The binder covers a mixed surface on lachrymatory factor synthase from Aristolochia: strands and loops bearing both greasy and polar side chains, flanked by helical residues. The binder is an antibody Fv. All structures and binding effects here are predictions and may be mistaken.

Target sequence: MEEGAQSRAVKWEGKAINHLRAASADKVWSLLEDFVSAQKWILNVETCYLVEGERNRVGCVRYCAGSLDPSVTAWAKEKLTAIDPGQRTLTYAIVDNNAGFGDYAATLKVLSDVEEGCAIEWSFVCDPVGAFSEDHFKSYFDLLAKTMAQRMEAELQATD

Starting antibody: VH: EVQLQESGPSLVKPSQTLSLTCSVTGDSSTIVSLNWIRKFPGNKLEYMGYINDDGNTYYNPSLKSRISITRDTSKNQYYLQLNSVTTEDTATYYCARLFRLFGTSYWGQGTTLTVSS VL: DVLMTQTPLSLPVSLGDQASISCRSSQSLNTSSGESYLEWYLQKPGQSPKLLIYKAYIRASGVPDRFSGSGSGTDFTLKISRVEAEDLGVYYCFQNKKLPLTFGAGTKLELK

Co-folded model of the target and the binder:
Amino acid sequence: MEEGAQSRAVKWEGKAINHLRAASADKVWSLLEDFVSAQKWILNVETCYLVEGERNRVGCVRYCAGSLDPSVTAWAKEKLTAIDPGQRTLTYAIVDNNAGFGDYAATLKVLSDVEEGCAIEWSFVCDPVGAFSEDHFKSYFDLLAKTMAQRMEAELQATD
Amino acid sequence: EVQLQESGPSLVKPSQTLSLTCSVTGDSSTIVSLNWIRKFPGNKLEYMGYINDDGNTYYNPSLKSRISITRDTSKNQYYLQLNSVTTEDTATYYCARLFRLFGTSYWGQGTTLTVSS
Amino acid sequence: DVLMTQTPLSLPVSLGDQASISCRSSQSLNTSSGESYLEWYLQKPGQSPKLLIYKAYIRASGVPDRFSGSGSGTDFTLKISRVEAEDLGVYYCFQNKKLPLTFGAGTKLELK
């Protein structure tokens, strides 16, 4: 039973689903598929720009950053690993960062099989992130997902 | 789970140097600053300064050259020194990690220091 | 230094009341991205300060939804929709934009 005494590597994973009752799936997807505009939608991204590859093509890398405190910028470089406009799905992964993320990958989907409007599903898997407990990280991820859906819905309503 | 704990003397005489230690456990992140904040009698809070992961410091100009913040990375401990104290330095002293981007903050329980002759 | 002016300094309430606390900064707390680095803390007797609200309107993890924050630029408000006994204590606004970081003078929320 030697294998039973070795612990498996701990992974964190989560999924958030947020409804946008006043927005169509196609319009929401048009915002989401612009991978390099993350600062518009994602609460902890204050700066975002392209650092590698062709904008919004698989293999492109976005630099995402925010001011963690007055002396320190937290940043991550995130690669678009897959995009399927027909299924309104994309995946991405962190390839470099200073914030303690390891093996972080995420999927975003726009769901149209809901009673009204659409929904955004955001899921992730990663190694434990040392700045958080698992419960705090999941709560924080839920906040990011909810805020993104709210901002996208408000943007689409403001453009009439 | 990040925990911070202040320790040091509870009484110091005027003109002497206050020395406090902040011990940090449960924190694997080193990219953020460790801050010192104090609360005076009457509930006024004052930001004192920080030391960051590169060893760079910031000191509130109100404390002029009296303040020094240092660290020992092997012990995960941070130190506050305040020189030439007066009775106006009587306060509860806190160390804190303030993550404005993530909306989390961790404070020690505080240690009360009285300056009297 | 950014001056943080908090009103009122004392706020007597009955349990179940709505409560509102105002904070005004001497300089804009907005970043170039439009966010405001304004935070609200509660310090209960015998405890360290606990974060309630950051970026002016976002509740910290575990904070009940009866707490809400609003405002931008230089004018900010914390509201409690139904005060409960565990809400009593001293509330501080705090700017986390410009060094030295600064606090309001505090608002003591207490029973009538």
């Amino acid at each position: 039973m030697e294998e039973g005494a070795q612990s498996r590597a701990v992974k964190w994973e989560g999924k958030a689903i947020n409804h946008l009752r006043a927005a169509s799936a196609d319009k929401v997807w048009s915002l989401l598929e612009d991978f390099v505009s993350a600062q518009k939608w994602i609460l902890n991204v204050e700066t975002c720009y392209l650092v590698e590859g062709e904008r919004n093509r698989v293999g492109c890398v976005r630099y995402c950053a925010g001011s963690l405190d007055p002396s320190v910028t937290a940043w991550a470089k995130e690669k678009l690993t897959a995009i399927d406009p027909g299924q309104r799905t994309l995946t991405y992964a962190i390839v470099d960062n200073n914030a303690g993320f390891g093996d972080y990958a995420a999927t975003l989907k726009v769901l149209s099989d809901v009673e009204e409007g659409c929904a955004i599903e955001w899921s992730f898997v990663c190694d434990p992130v040392g700045a958080f407990s698992e419960d705090h990280f999941k709560s924080y991820f839920d906040l990011l997902a909810k805020t993104m859906a709210q901002r996208m819905e408000a943007e689409l309503q403001a453009t009439d | 789970e990040v925990q911070l704990q202040e320790s040091g003397p509870s009484l110091v005489k005027p003109s002497q140097t206050l020395s406090l230690t902040c011990s940090v456990t449960g924190d694997s992140s080193t990219i953020v600053s460790l801050n010192w904040i104090r609360k005076f009698p009457g509930n006024k809070l004052e930001y004192m300064g920080y030391i960051n992961d590169d060893g760079n410091t910031y000191y509130n100009p109100s404390l002029k050259s009296r303040i020094s913040i240092t660290r020992d990375t092997s012990k995960n401990q941070y130190y506050l020194q305040l020189n030439s104290v007066t009775t106006e330095d009587t306060a509860t002293y806190y160390c804190a990690r303030l993550f404005r981007l993530f909306g989390t903050s961790y404070w020690g329980q505080g240690t009360t220091l009285t300056v009297s002759s | 230094d950014v001056l943080m002016t908090q009103t009122p300094l004392s706020l007597p309430v009955s349990l179940g009341d709505q409560a509102s606390i105002s904070c005004r900064s001497s300089q804009s707390l907005n970043t170039s991205s439009g966010e405001s680095y304004l935070e609200w803390y509660l310090q209960k007797p015998g405890q360290s300060p606990k974060l309630l609200i950051y970026k002016a309107y976002i509740r910290a993890s575990g904070v009940p939804d009866r707490f809400s924050g609003s405002g931008s630029g230089t004018d900010f408000t914390l509201k409690i929709s139904r005060v409960e006994a565990e809400d009593l204590g001293v509330y501080y606004c705090f700017q986390n934009k410009k060094l030295p970081l600064t606090f309001g003078a505090g608002t003591k929320l207490e029973l009538k």

Numbering runs sequentially along each chain. Antibody residues are marked heavy or light, and unmarked residues belong to the target. Each design is compared with the parent sequence, the best so far, which changes only where stated.

Problem. How does a design fare with tyrosine in place of heavy Ile31, asparagine in place of light Tyr37 and tryptophan in place of light Asn96?

Solution. It ranks worse. Heavy Tyr31 adds a hydrogen bond to the Ala99 backbone, and light Trp96 lies against Ser67 to Asp69. However, the shorter light Asn37 loses tyrosine's hydrogen bond to Glu46, while heavy Ser33 and heavy Arg100 lose bonds to that same Ser67 to Asp69 stretch. The added bulk may not repay the lost polar contacts.

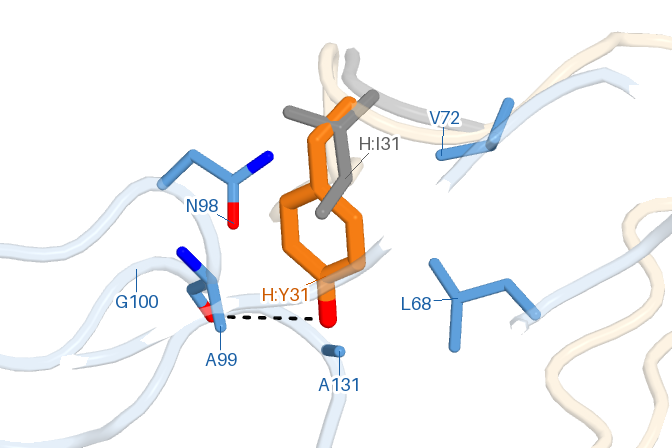
Tyrosine in place of heavy Ile31 near Leu68, Asn98 and Ala99, with the old side chain gray, the new one orange and target residues blue. Throughout, dashed lines are the polar contacts of just the one model drawn; the discussion ignores those that don't recur across predictions.

Problem. What comes of asparagine in place of heavy Phe102, in CDR-H3?

Solution. The calculation strongly disfavors it and yields no reliable pose. The phenylalanine nestles against Leu68, Phe132 and Tyr140, a hydrophobic cluster that a small polar amide probably cannot satisfy.

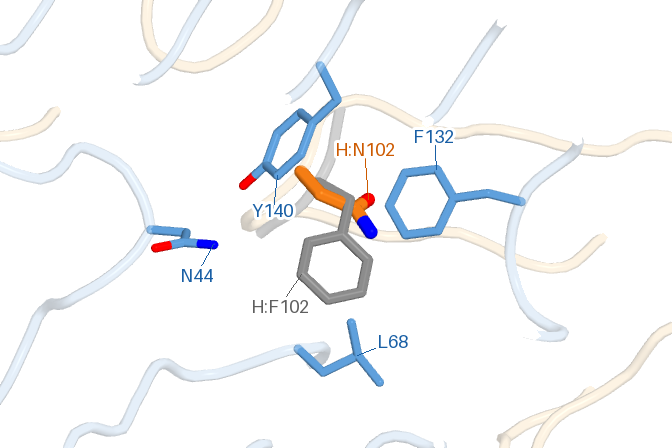
Asparagine in place of heavy Phe102, overlaid on the parent pose, with Leu68, Phe132 and Tyr140.

Problem. Consider serine in place of heavy Arg100, tyrosine in place of light Glu35 and glutamate in place of light Tyr37. What follows?

Solution. The design scores far below the parent sequence, and its placement is uncertain. In the parent, heavy Arg100 hydrogen-bonds to Ser67, light Glu35 forms a salt bridge with Arg151, and light Tyr37 bonds to Glu46. Light Glu37 could also repel Glu46, but the edits cannot be judged separately.

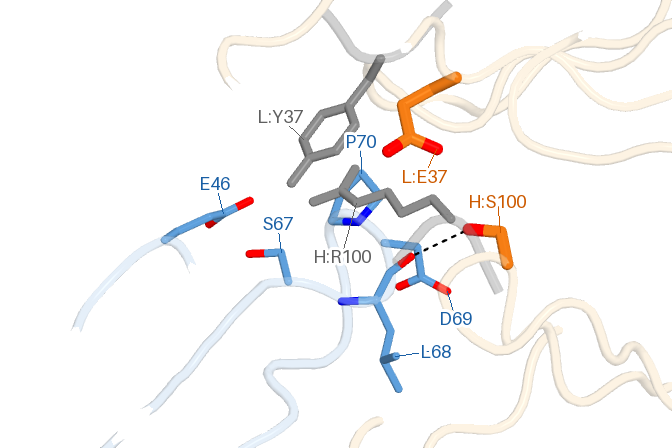
Serine in place of heavy Arg100 and glutamate in place of light Tyr37, with Glu46 and Ser67 to Pro70.

Problem. What about leucine in place of heavy Asn52, valine in place of heavy Leu101 and valine in place of light Tyr54?

Solution. This ranks far worse, with no dependable pose. Heavy Asn52 and the framework residue light Tyr54 only graze the target, whereas heavy Leu101 rests against Asn44, Glu46 and Gly66 to Leu68. Valine's shorter reach there is a plausible cause, though it is not tested alone.

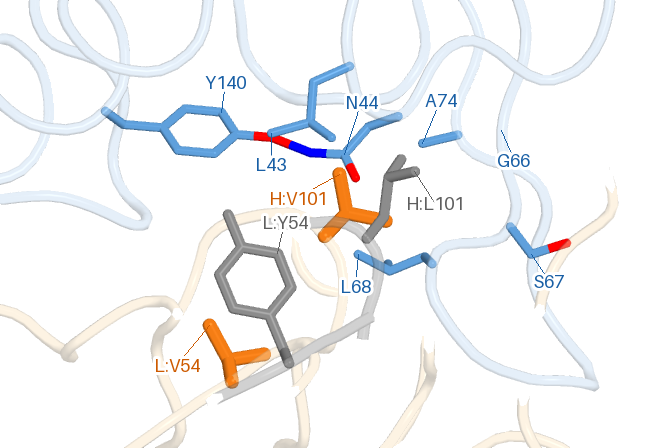
Valine in place of heavy Leu101 and of light Tyr54, with Leu43, Asn44, Leu68 and Tyr140.

Problem. Does valine in place of light Asn96, in CDR-L3, change the ranking?

Solution. The two score about level. Asparagine only brushes Pro70, and valine makes no lasting contact. Heavy Leu101 gains a backbone bond to Leu68 and heavy Phe102 reaches Ala131, without evident benefit.

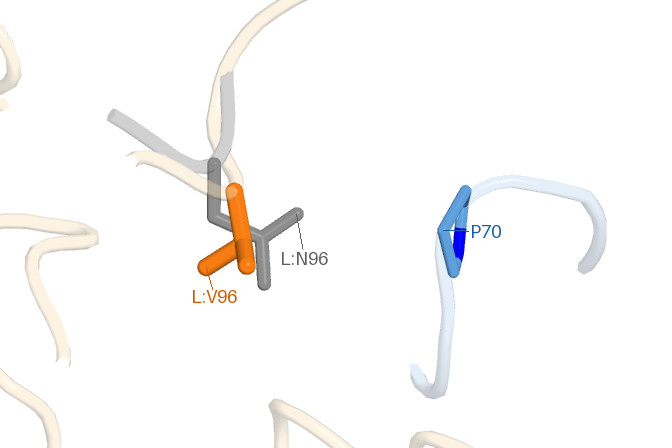
Valine in place of light Asn96, with Pro70.

Problem. How does asparagine in place of heavy Ser28, in CDR-H1, compare?

Solution. The calculation is essentially indifferent. Neither side chain engages the target consistently, so this polar exchange probably has little to disturb.

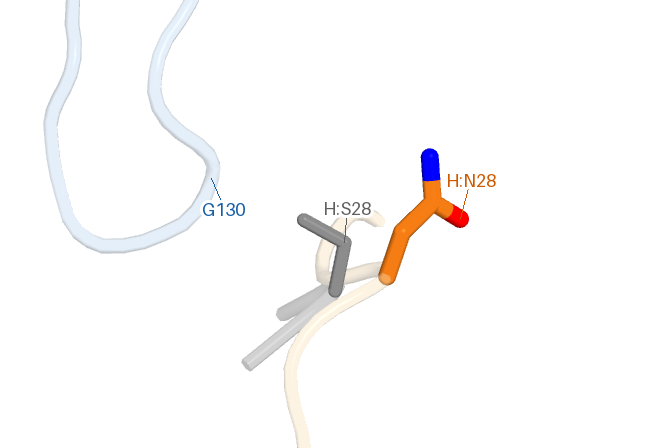
Asparagine in place of heavy Ser28, with Gly130.

Problem. What results from aspartate in place of heavy Ile31, valine in place of heavy Ser33 and isoleucine in place of light Tyr57?

Solution. The design falls far below the parent sequence. Heavy Asp31 only skims Val72 and Asn98, where isoleucine sat against Asn98 and Ala99. Heavy Val33 touches Asp69 but loses serine's hydrogen bonds to Asp69 and Ser71, and light Ile57 gives up the bond to Arg151. The missing hydroxyls and looser packing may all contribute.

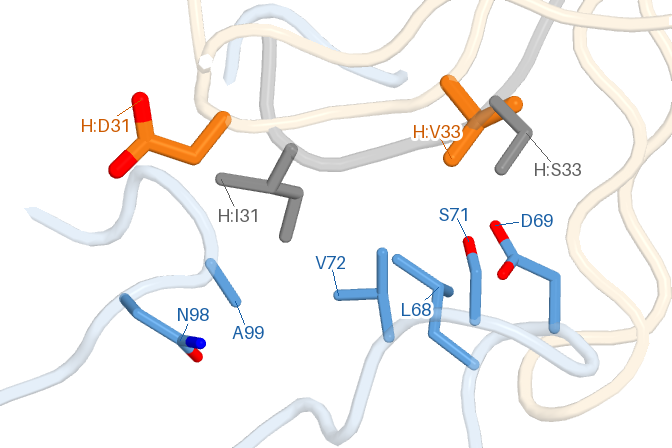
Valine in place of heavy Ser33 and aspartate in place of heavy Ile31, with Asp69, Ser71 and Asn98.

Problem. Take tyrosine in place of heavy Ser28, leucine in place of heavy Arg100 and asparagine in place of light Ser61. Where does this rank?

Solution. It is disfavored. Heavy Tyr28 finds no steady partner, while light Asn61 settles against His136. Heavy Leu100 touches Leu68 but lacks arginine's hydrogen bonds, and neighboring heavy Leu101 slips off Gly66 and Ser67. New light-chain contacts with Ser67 and Asp69 apparently do not compensate.

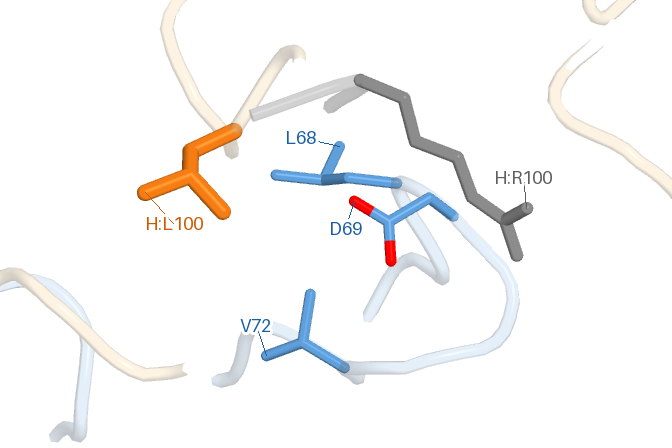
Leucine in place of heavy Arg100, with the parent overlaid on the new pose, near Leu68, Asp69 and Val72.

Problem. What is the effect of isoleucine in place of heavy Tyr50, in CDR-H2?

Solution. It ranks better and becomes the parent sequence. Tyrosine leans on Ser71, while isoleucine only grazes Asp69 and Ser71. Heavy Ser33 loses its bond to Ser71, but heavy Ile31 reaches Ala74 and heavy Leu101 bonds backbone to backbone with Leu68. Removing the ring may let the loops seat better, although that backbone bond appeared earlier without a gain.

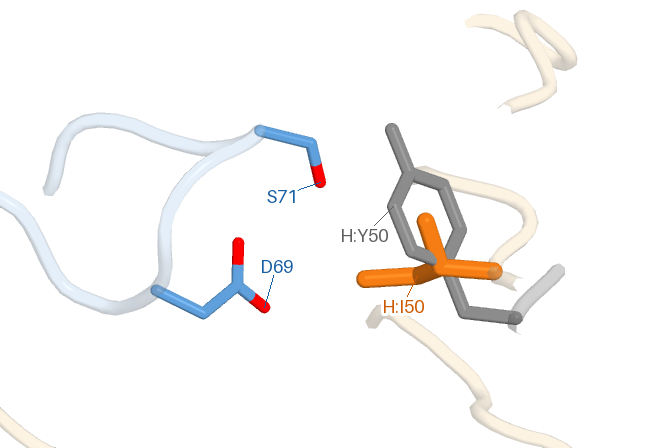
Isoleucine in place of heavy Tyr50, with Asp69 and Ser71.

Problem. How does isoleucine in place of heavy Arg100 fare?

Solution. It scores far below the parent sequence. The position keeps its backbone bond to Leu68, but a hydrocarbon side chain cannot supply arginine's hydrogen bonds to Ser67. Heavy Leu101 and light Lys55 also lose bonds, to the backbones of Leu68 and Leu43 respectively. This lone edit suggests that arginine's long, polar side chain helps organize the interface.

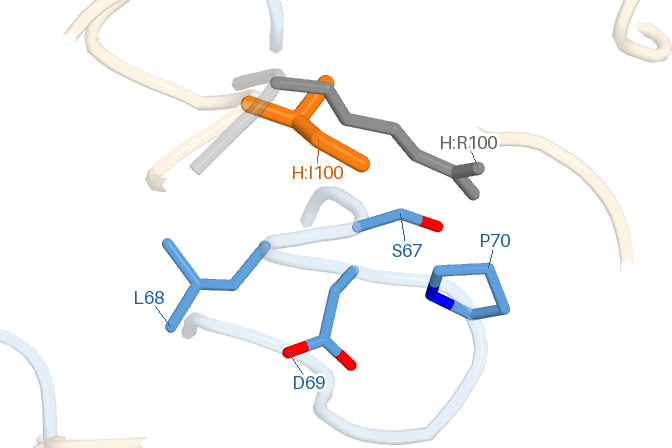
Isoleucine in place of heavy Arg100, with Ser67 to Pro70.

Problem. What happens with methionine in place of heavy Thr104, in CDR-H3?

Solution. The calculation favors it, and the edit is carried forward. Threonine contacts His136, whereas methionine lies against Phe132. A longer, flexible, nonpolar side chain plausibly suits this aromatic ring, which heavy Phe102 also touches.

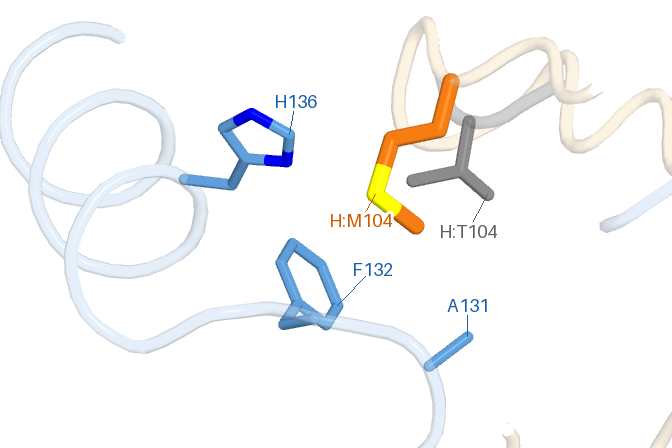
Methionine in place of heavy Thr104, with Ala131, Phe132 and His136.

Problem. What of lysine in place of heavy Arg100, histidine in place of heavy Phe102 and leucine in place of light Tyr37?

Solution. The design ranks far worse and has no trustworthy pose. Lysine keeps the charge but lacks arginine's spread of donors near Ser67. Histidine brings a more polar ring to the hydrophobic cluster, and leucine cannot hydrogen-bond to Glu46. Any of these could be responsible.

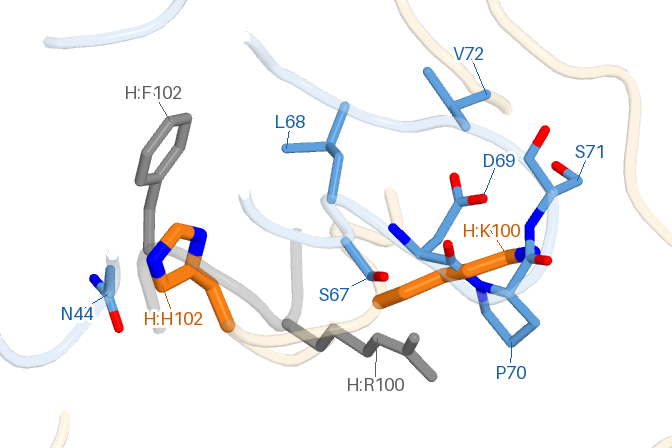
Histidine in place of heavy Phe102 and lysine in place of heavy Arg100, overlaid on the parent pose, with Ser67 to Pro70.

Problem. How does a design rank with alanine in place of heavy Val32, isoleucine in place of heavy Phe99 and methionine in place of heavy Leu101?

Solution. It scores above the parent sequence and replaces it. Heavy Ala32 brushes Leu68 and Asp69, and heavy Ile99 preserves the contact with Leu68. Heavy Met101 keeps leucine's contacts, extends to Ala74 and adds a hydrogen bond from its backbone to Asn44. Heavy Ser33 and heavy Asn52 gain bonds to Asp69 and Ser71 respectively, while CDR-H1 loosens around Asn98 and Ala99. Methionine's reach may help, but the credit belongs to the edits together.

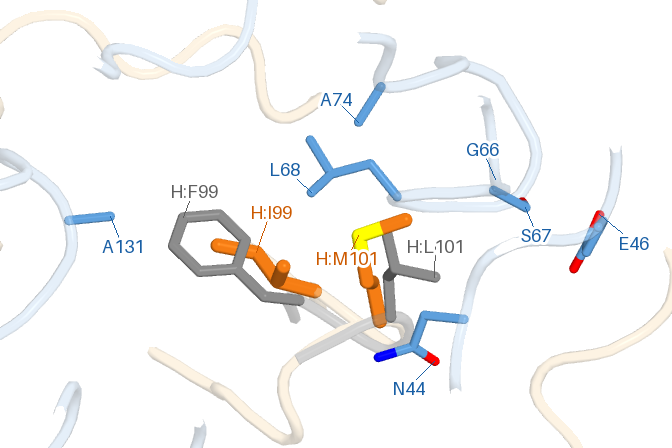
Methionine in place of heavy Leu101 and isoleucine in place of heavy Phe99, with Asn44, Leu68 and Ala74.

Problem. What does glutamate in place of heavy Asn52, in CDR-H2, do?

Solution. It is disfavored by the calculation. Asparagine bonds to both the side chain and the backbone of Ser71, and glutamate keeps only the side-chain bond. A longer side chain without an amide donor probably matches this loop less well.

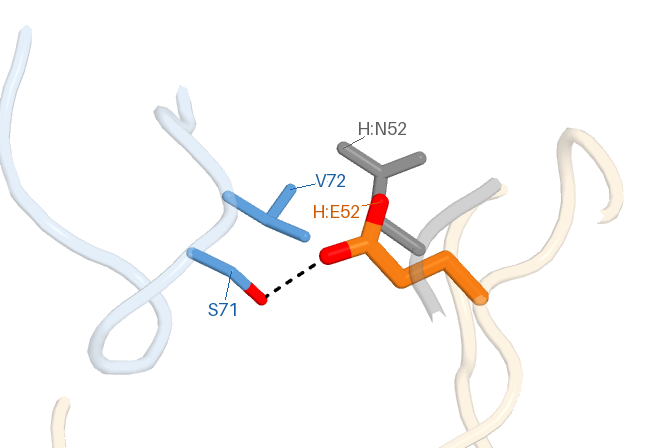
Glutamate in place of heavy Asn52, with Ser71 and Val72.

Problem. How does phenylalanine in place of light Tyr54 compare?

Solution. It ranks about the same. Tyrosine only skims Leu143 and phenylalanine has no persistent contact, so the hydroxyl seems dispensable.

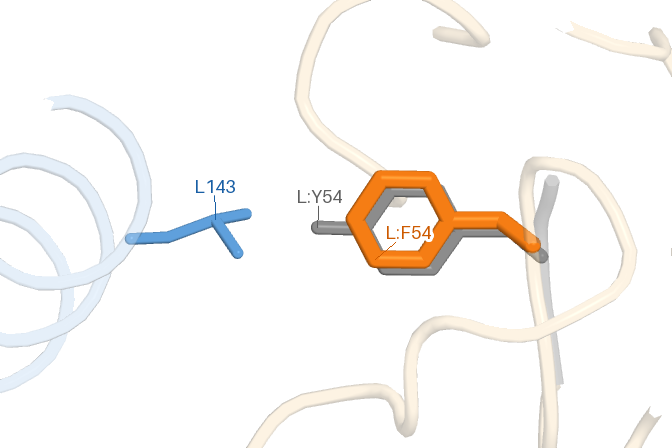
Phenylalanine in place of light Tyr54, with Leu143.

The best design carries heavy Ala32, Ile50, Ile99, Met101 and Met104, with the light chain unchanged. It ranks far better than the start, and its interface is predicted with confidence.

Final sequence: VH: EVQLQESGPSLVKPSQTLSLTCSVTGDSSTIASLNWIRKFPGNKLEYMGIINDDGNTYYNPSLKSRISITRDTSKNQYYLQLNSVTTEDTATYYCARLIRMFGMSYWGQGTTLTVSS VL: DVLMTQTPLSLPVSLGDQASISCRSSQSLNTSSGESYLEWYLQKPGQSPKLLIYKAYIRASGVPDRFSGSGSGTDFTLKISRVEAEDLGVYYCFQNKKLPLTFGAGTKLELK

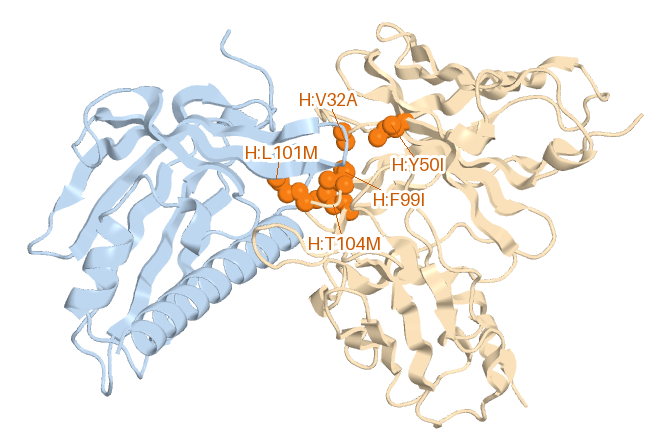
The final complex, with the target pale blue, the binder pale orange and changed side chains as orange spheres.

The predictions favor a binder whose CDR-H3 grips the target from Gly66 to Pro70. They prefer arginine at heavy 100 to bond with Ser67, a long nonpolar side chain at heavy 101, phenylalanine at heavy 102 against Leu68, Phe132 and Tyr140, and methionine at heavy 104 beside Phe132 and His136. At heavy 50, isoleucine outranks the bulkier tyrosine.

Around this core, the favored design keeps polar partners: heavy Ser33 for Asp69, heavy Asn52 for Ser71, light Tyr37 for Glu46 and light Glu35 for Arg151. Apart from heavy Asn52, these are altered only in combination, so their individual worth is less certain. The calculations argue against a hydrocarbon side chain at heavy 100, a small polar one at heavy 102 and glutamate at heavy 52.